# Mutating a minibinder against ribonuclease P protein

The target is the ribonuclease P protein component from an unclassified member of the Parcubacteria group.

Target sequence: MLPKPHRLNRSKDISHVFQKGRSFFTKILGFKVVKNHLGVSRFGIITSIKVEKRATKRNKIKRRIREIIRLKLPDIKEGYDFLIIALPPIVDKNYQEISETIHQILQKLKLLNK

Starting binder sequence: QSREEYLAEVLAEYLAESQDELSPEEVASTVRNFFGGDKEEIRRFVEKYGSRFRPPYRRALYEVAYQ

Structure prediction before any mutation:
């Protein structure tokens, strides 16, 4: 579970990232990211019924993504609001595949600390 | 379904679920800005997803689509 300062959960904040965020997408998930002025990075995870119709299974996907982000937190630049959007092919991917994809997106967006 | 169509559906799902937390104006502005003001895309969104929204929200969406 993400520490509370790193949670992006207010609808106004999430809507802002949807409309203003720069994007990078792969086949299984994508990021929208916008700079904030908070000194910490915050993360919201979005799934859709198109990914998985059962809410319990969508929540499992969200928890897996949150755990991956939690473990990468020391390596991620602070000061950004992230919206992580699952795409339907993610259901066929294991933890390692999702973790590698997240890392590659962060690298390409230049949002990793060295 | 294209990635753009998928993202529009994700946005619609999210905004419709957030009606208790967002004003009609906030929902309509989010849709307009998501599509960069492109009226054809906004109209397509409202035609396809407008029924998911309560009347004040649907009216605000129609306004950004057709005004």
């Amino acid at each position: 579970m993400l520490p509370k300062p790193h949670r992006l959960n207010r609808s106004k904040d999430i809507s802002h990232v949807f409309q203003k965020g720069r994007s990078f997408f792969t086949k299984i998930l994508g990021f929208k990211v916008v700079k904030n002025h908070l000194g910490v990075s915050r993360f919201g995870i979005i799934t859709s019924i198109k990914v998985e119709k059962r809410a319990t299974k969508r929540n499992k996907i969200k928890r897996r993504i949150r755990e991956i982000i939690r473990l990468k937190l020391p390596d991620i630049k602070e000061g950004y609001d992230f919206l992580i959007i699952a795409l339907p092919p993610i259901v066929d991917k294991n933890y390692q595949e999702i973790s590698e994809t997240i890392h590659q997106i962060l690298q390409k967006l230049k949002l990793l600390n060295k | 379904q294209s990635r753009e169509e998928y993202l529009a559906e994700v946005l619609a799902e999210y905004l419709a679920e957030s009606q208790d937390e967002l004003s009609p104006e906030e929902v309509a502005s989010t849709v307009r800005n998501f599509f960069g003001g492109d009226k054809e895309e906004i109209r397509r969104f409202v035609e396809k997803y407008g029924s998911r929204f309560r009347p004040p929200y649907r009216r605000a969406l129609y306004e950004v689509a057709y005004q």

All structures and binding changes described here are computed predictions, and none has been confirmed by measurement.

## 1. N33D+F34Y

As a result of N33D+F34Y, predicted affinity is lost relative to the starting design, which is the first reference. Both positions lie in the binder's second helix. Asn33 hydrogen-bonds to target Gln19, and Asp33 trades that bond for a salt bridge with target Lys20. Tyr34 rests on target Phe18, as Phe34 does. Elsewhere, binder Val10 leaves Phe18, and binder Glu13 loses its hydrogen bond to the backbone of target Ile49. The new salt bridge apparently cannot offset these changes, though either mutation could be responsible. The reference stays.

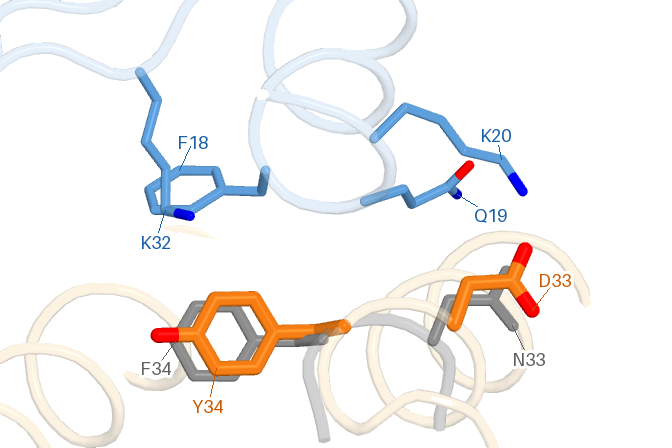
Close-up of N33D+F34Y, with old side chains in gray, new ones in orange, and target Phe18, Gln19, Lys20 and Lys32 in blue. These views use one predicted model apiece and draw its polar contacts as dashes; a bond that most other predictions lack is treated as absent in the text.

## 2. L11R+E13I

The predicted change in binding for L11R+E13I is a large decrease. In the binder's first helix, Leu11 lies against target Phe18, while Glu13 hydrogen-bonds to target Ser48 and the Ile49 backbone. The candidate cannot be placed reliably on the target, so its contacts are unknown. Putting a charge into a nonpolar contact and removing a hydrogen-bonding side chain are both plausible causes. Neither mutation is kept.

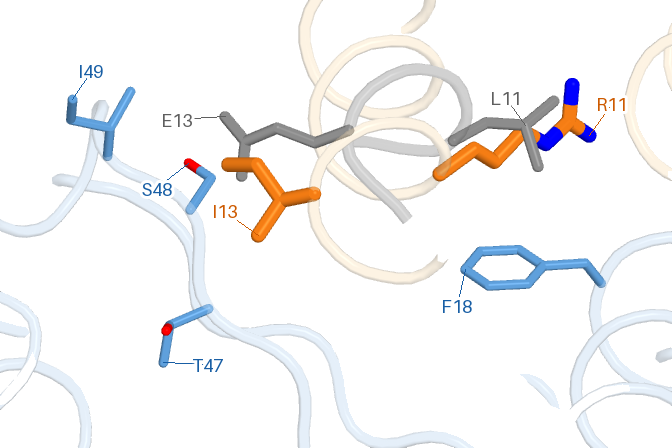
Close-up of L11R+E13I with target Phe18, Thr47, Ser48 and Ile49.

## 3. R32K

With R32K in place, the binder is predicted to bind about as before. Position 32 is in its second helix, and neither arginine nor lysine makes a lasting contact with the target there. A swap that preserves charge outside the interface has little to alter, and Arg32 remains.

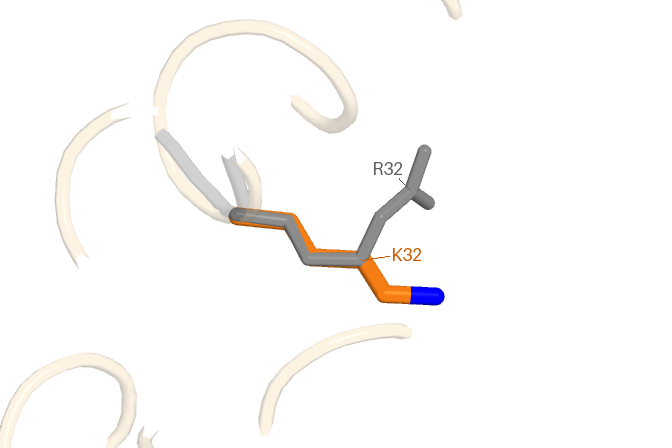
Close-up of R32K, with no target residue near enough to be drawn.

## 4. L7M+N33G

Provided L7M+N33G is present, the binder's hold on the target is expected to tighten. Met7, in the first helix, covers target Phe25 and Ile85 just as leucine does. Gly33 gives up the asparagine's hydrogen bond and only grazes target Gln19, which now bonds to the backbone of binder Ser29 instead of to binder Thr30. Target Ser15 gains a hydrogen bond from Thr30 and a contact with binder Leu22.

The flexible methionine may fit its nonpolar patch better, or removing a side chain may let the second helix settle. This candidate cannot separate the two. It becomes the reference, and both mutations carry forward.

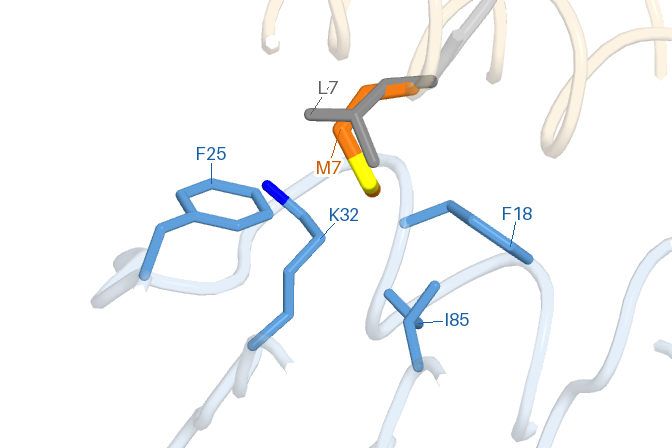
Close-up of L7M with target Phe18, Phe25, Lys32 and Ile85.

## 5. E13R

E13R gives a worse predicted binder. Glu13 touches and hydrogen-bonds to target Ser48, whereas Arg13 merely brushes target Ile49. The long, positive side chain probably suits this polar site poorly, especially on a target already rich in lysine and arginine. Glu13 is retained.

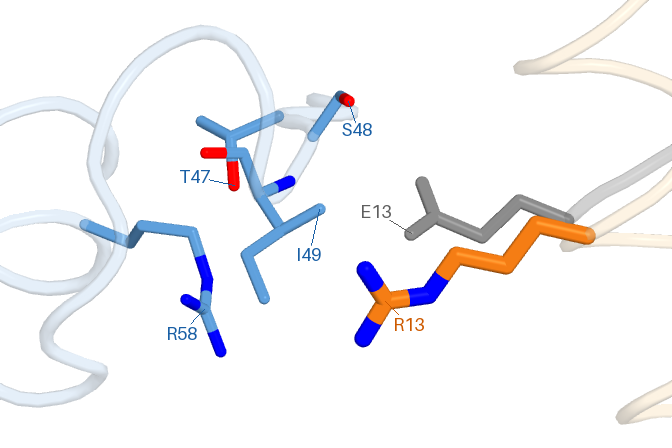
Close-up of E13R with target Thr47, Ser48, Ile49 and Arg58.

## 6. R3Q+F34M

As a result of R3Q+F34M, computed affinity falls. Near the start of the first helix, Arg3 lies against target Phe25; Gln3 instead hydrogen-bonds to the backbone of target Thr26. Binder Phe34 presses on target Phe18 and Lys32, but Met34 only skims these and target Gln19. Binder Leu22 and Thr30 also lose their contacts with target Ser15. Reduced packing against either aromatic ring could explain the decline, and the reference stands.

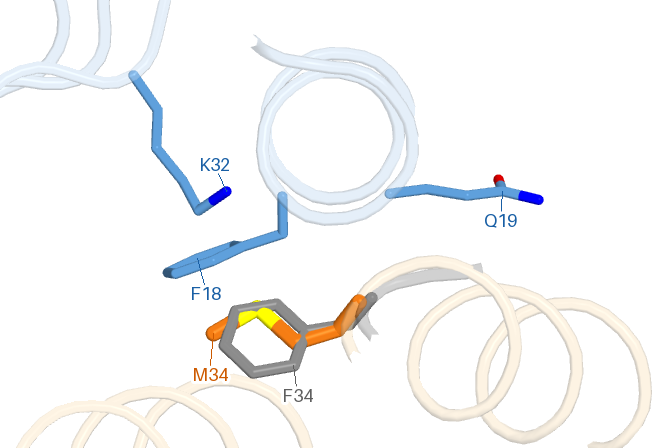
Close-up of F34M with target Phe18, Gln19 and Lys32.

## 7. E9D+E13Q

For E9D+E13Q, essentially no change in binding is predicted. In the first helix, the shorter Asp9 preserves the salt bridge that Glu9 makes with target Lys50, although it loses the accompanying packing. Gln13 makes only glancing contact with target Ser48, and the bond from binder Thr30 to target Ser15 disappears. Unless the mutations offset each other, the Ser48 hydrogen bond is dispensable, which suggests that arginine's charge or size was the difficulty in candidate 5. The reference keeps both glutamates.

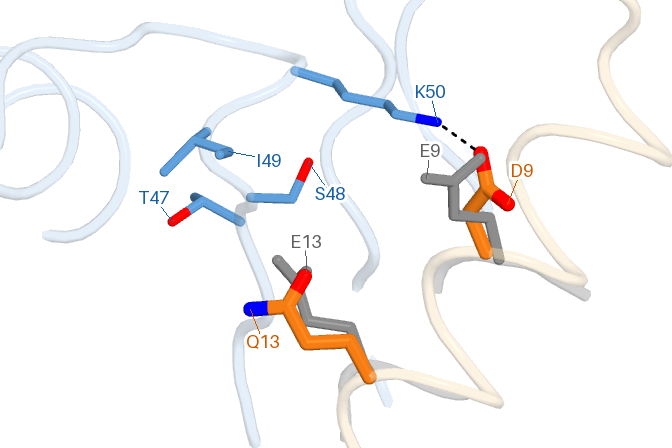
Close-up of E9D+E13Q with target Thr47, Ser48, Ile49 and Lys50.

## 8. E26R

Once E26R is introduced, the binder is modelled to bind much as before. Glu26, in the second helix, forms a salt bridge with target Lys12. Arg26 still lies against that lysine but brings a like charge close, and binder Leu22 and Thr30 lose contacts with target Ser15. These contacts do not explain the neutral result, although water may screen the charges. The mutation is not carried forward.

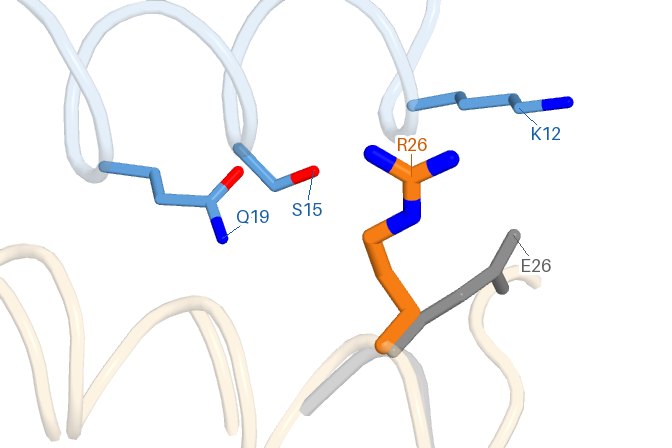
Close-up of E26R with target Lys12, Ser15 and Gln19.

## 9. L22I

With L22I present, the binder's hold is predicted to loosen greatly. Leu22, in the loop between the first two helices, fits against target Ser11, Lys12 and Ser15. Ile22 no longer reaches Ser15, but candidate 8 loses that contact without penalty, so this alone is an insufficient explanation. Isoleucine branches closer to the backbone and may strain the loop. Leu22 stays.

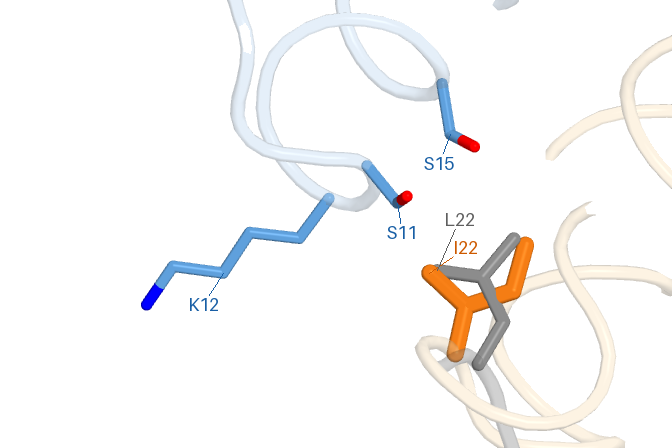
Close-up of L22I with target Ser11, Lys12 and Ser15.

## 10. E13T+F34I

E13T+F34I makes a far worse binder in the prediction. Thr13 touches target Thr47 and Ser48 without glutamate's hydrogen bond. Ile34 keeps target Phe18 but exchanges target Lys32 for Gln19. New contacts appear, including a salt bridge from binder Glu17 to target Arg58, while binder Tyr14 leaves Phe18 and binder Glu21 leaves target Ser11. Such scattered changes suggest that the binder shifts to a poorer fit, through either mutation or both. The candidate is set aside.

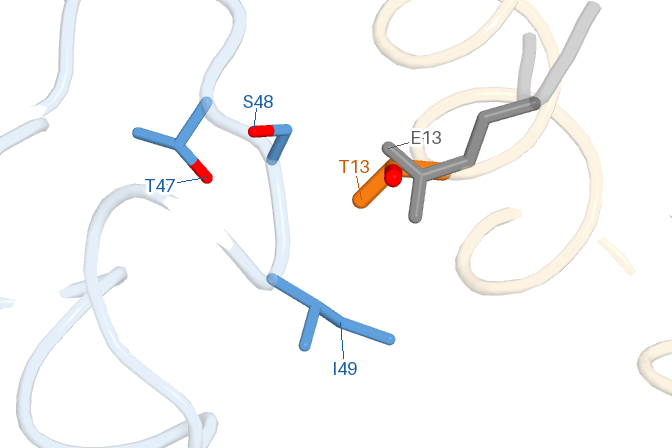
Close-up of E13T with target Thr47, Ser48 and Ile49.

## 11. Q1T+E9K

As a result of Q1T+E9K, much predicted affinity is lost. The binder's terminal Gln1 scarcely reaches target Lys50, and Thr1 makes no stable contact. Lys9 still lies along Lys50, but a salt bridge has become a pair of positive charges, and binder Glu13 loses its packing against target Ser48. Repulsion at position 9 is the likelier cause, though it is not tested alone. The reference is unchanged.

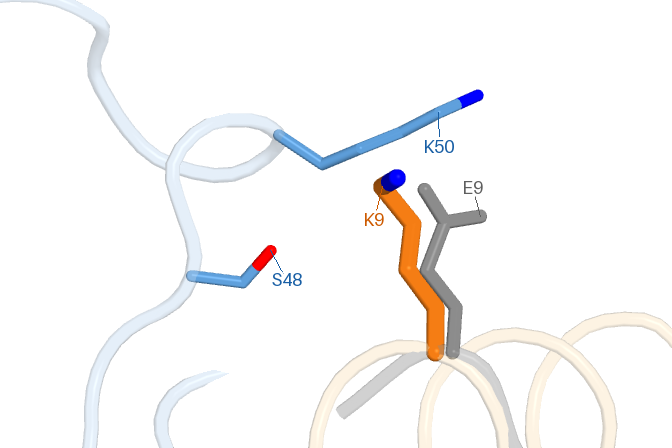
Close-up of E9K with target Ser48 and Lys50.

## 12. Y14I

The computed effect of Y14I on binding is a large decrease. Tyr14, in the first helix, does two jobs: it packs against target Ile14 and Phe18, and it hydrogen-bonds to both the side chain and the backbone of target Ser11. The isoleucine contacts target Phe18 and Ile46 but cannot supply those bonds. Binder Glu13, Glu26 and Phe34 also lose some packing. A new bond from binder Ser18 to Ser11 apparently fails to compensate, and Tyr14 is kept.

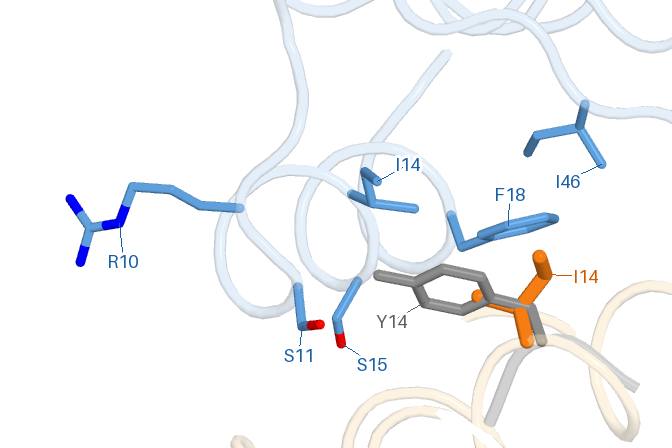
Close-up of Y14I with target residues including Ser11, Ile14, Phe18 and Ile46.

## 13. Y14L

Once Y14L is made, the binder is predicted to bind far more loosely. Leucine preserves the contacts with target Ile14 and Phe18, and binder Ser18 again bonds to target Ser11, while binder Leu22 leaves target Ser15. Both aliphatic replacements lose tyrosine's hydrogen bonds to Ser11, so the site seems to need the hydroxyl, the reach of the ring, or both. The reference stands.

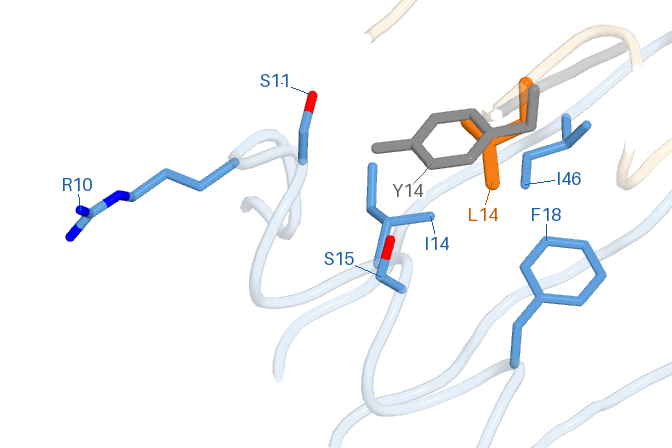
Close-up of Y14L with target residues including Ser11, Ile14, Ser15 and Phe18.

## 14. Y6F

Provided Y6F is present, the binder's modelled hold tightens. Tyr6, in the first helix, hydrogen-bonds to the backbone of target Ala86 and lies against target Leu87 and Pro88. Phe6 loses the bond, keeps the packing, and adds contacts with target Lys50 and Val51. Without its hydroxyl, the ring probably settles better against this largely nonpolar surface. The gain comes even though binder Glu9 loses its salt bridge to Lys50 and binder Thr30 its bond to target Ser15. Y6F joins L7M+N33G in the new reference.

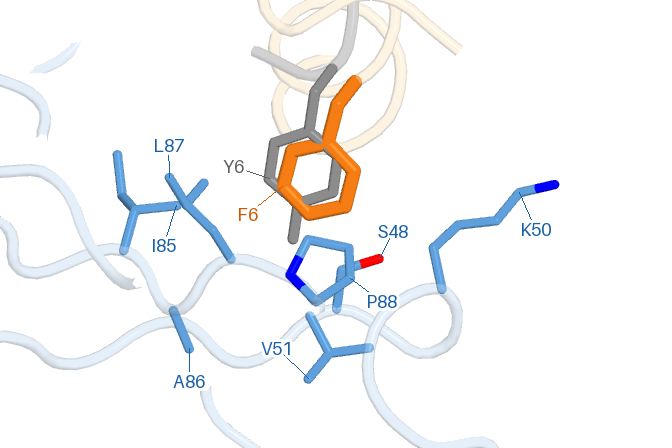
Close-up of Y6F with target residues including Lys50, Val51, Ala86, Leu87 and Pro88.

## 15. V10Y

V10Y yields a far worse predicted binder. Val10, in the first helix, sits against target Phe18 and Ile85. Tyr10 keeps Ile85 but leaves Phe18, reaching target Ile46, Thr47 and Ser48 and bonding to the Ala86 backbone. Binder Phe6 loses target Val51, and binder Glu13 loses its bond to the backbone of target Ile49. The large ring may displace its neighbors, a cost that new hydrogen bonds from the second helix do not repay. Val10 remains.

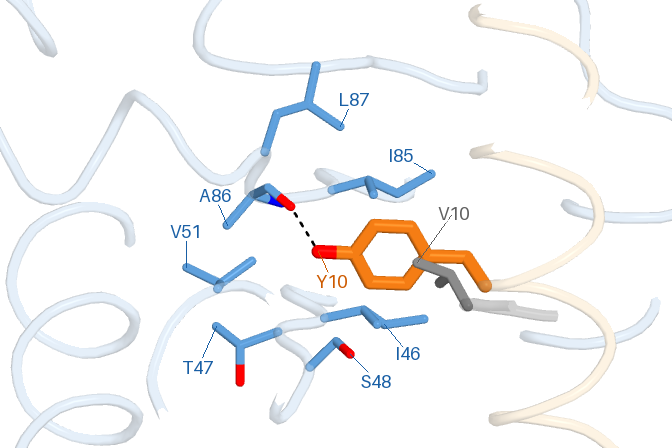
Close-up of V10Y with target residues including Ile46, Thr47, Ser48, Ile85 and Ala86.

## 16. L22E+F34Y

As a result of L22E+F34Y, predicted affinity drops steeply. Glu22 still touches target Ser11 and Lys12, and replaces leucine's packing against target Ser15 with a hydrogen bond. Tyr34 retains target Phe18 but loses target Lys32. Although binder Glu9 regains its salt bridge, binder Tyr14 loses a hydrogen bond to Ser11. Added polarity at either position may disturb the fit, and neither mutation is kept.

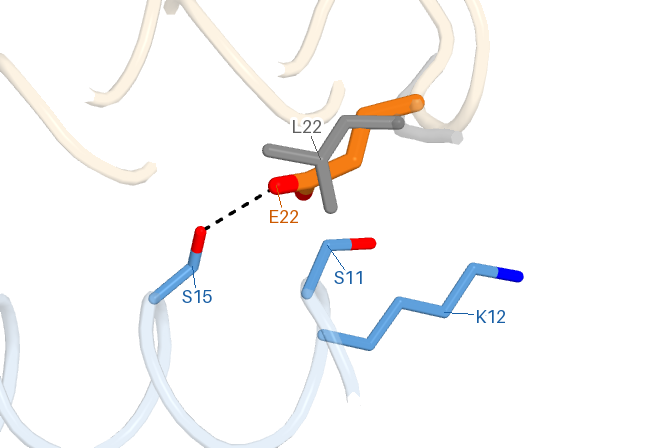
Close-up of L22E with target Ser11, Lys12 and Ser15.

## 17. F6H+L22A

The predicted binding change for F6H+L22A is a large decrease. The smaller, more polar His6 keeps target Leu87 and Pro88 but loses Lys50 and Val51. Ala22 retains only a faint contact with target Ser11, and binder Tyr14 and Glu21 both lose hydrogen bonds to that serine. Binder Val10 also leaves target Phe18. Poorer packing at either mutated site probably outweighs the gains, which include the restored salt bridge of binder Glu9. The reference stays.

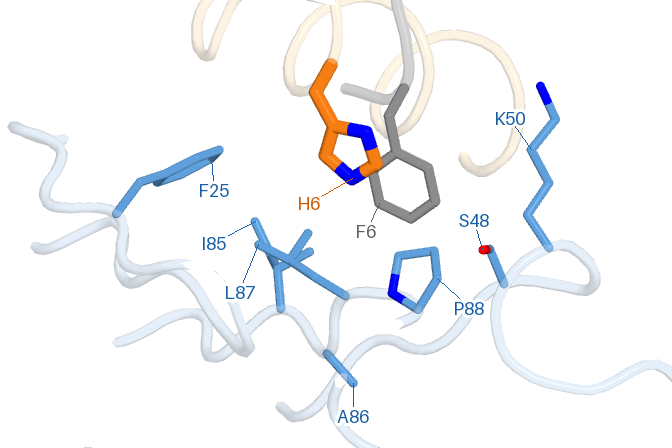
Close-up of F6H with target residues including Lys50, Ala86, Leu87 and Pro88.

## What the target wants from a binder

The best design overall is candidate 14, which carries Y6F+L7M+N33G. It has a confidently modelled interface and is predicted to bind far better than the starting design.

Final binder sequence: QSREEFMAEVLAEYLAESQDELSPEEVASTVRGFFGGDKEEIRRFVEKYGSRFRPPYRRALYEVAYQ

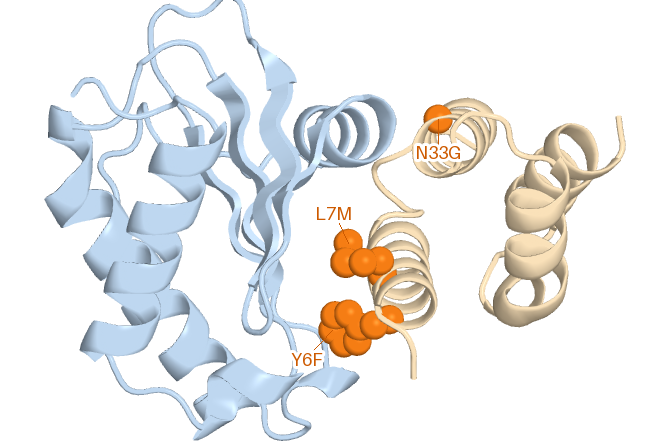
The whole final complex, with the target in pale blue, the binder in pale orange, and side chains that differ from the start as orange spheres.

The predictions favor a nonpolar binder face over target Phe18, Phe25 and Ile85, supplied here by Met7, Val10, Leu11 and Phe34. Binder position 10 does better with compact valine than with tyrosine. Every candidate that replaces Phe34 fares worse, though each also carries another mutation. Likewise, Met7 and Gly33 are supported only as a pair.

Two other aromatic positions on the binder have different needs. Position 6 favors phenylalanine against target Val51, Leu87 and Pro88, whereas position 14 favors tyrosine, which both packs and bonds to target Ser11. Beside that serine, binder position 22 favors leucine so specifically that even isoleucine is costly.

Charged contacts appear more forgiving: the binder tolerates Asp9 together with Gln13, and a charge reversal at position 26. The predictions advise against arginine at position 13, probably lysine at 9, a bulky ring at 10, aliphatic replacements at 14, and trading well-fitted packing for an extra hydrogen bond or salt bridge.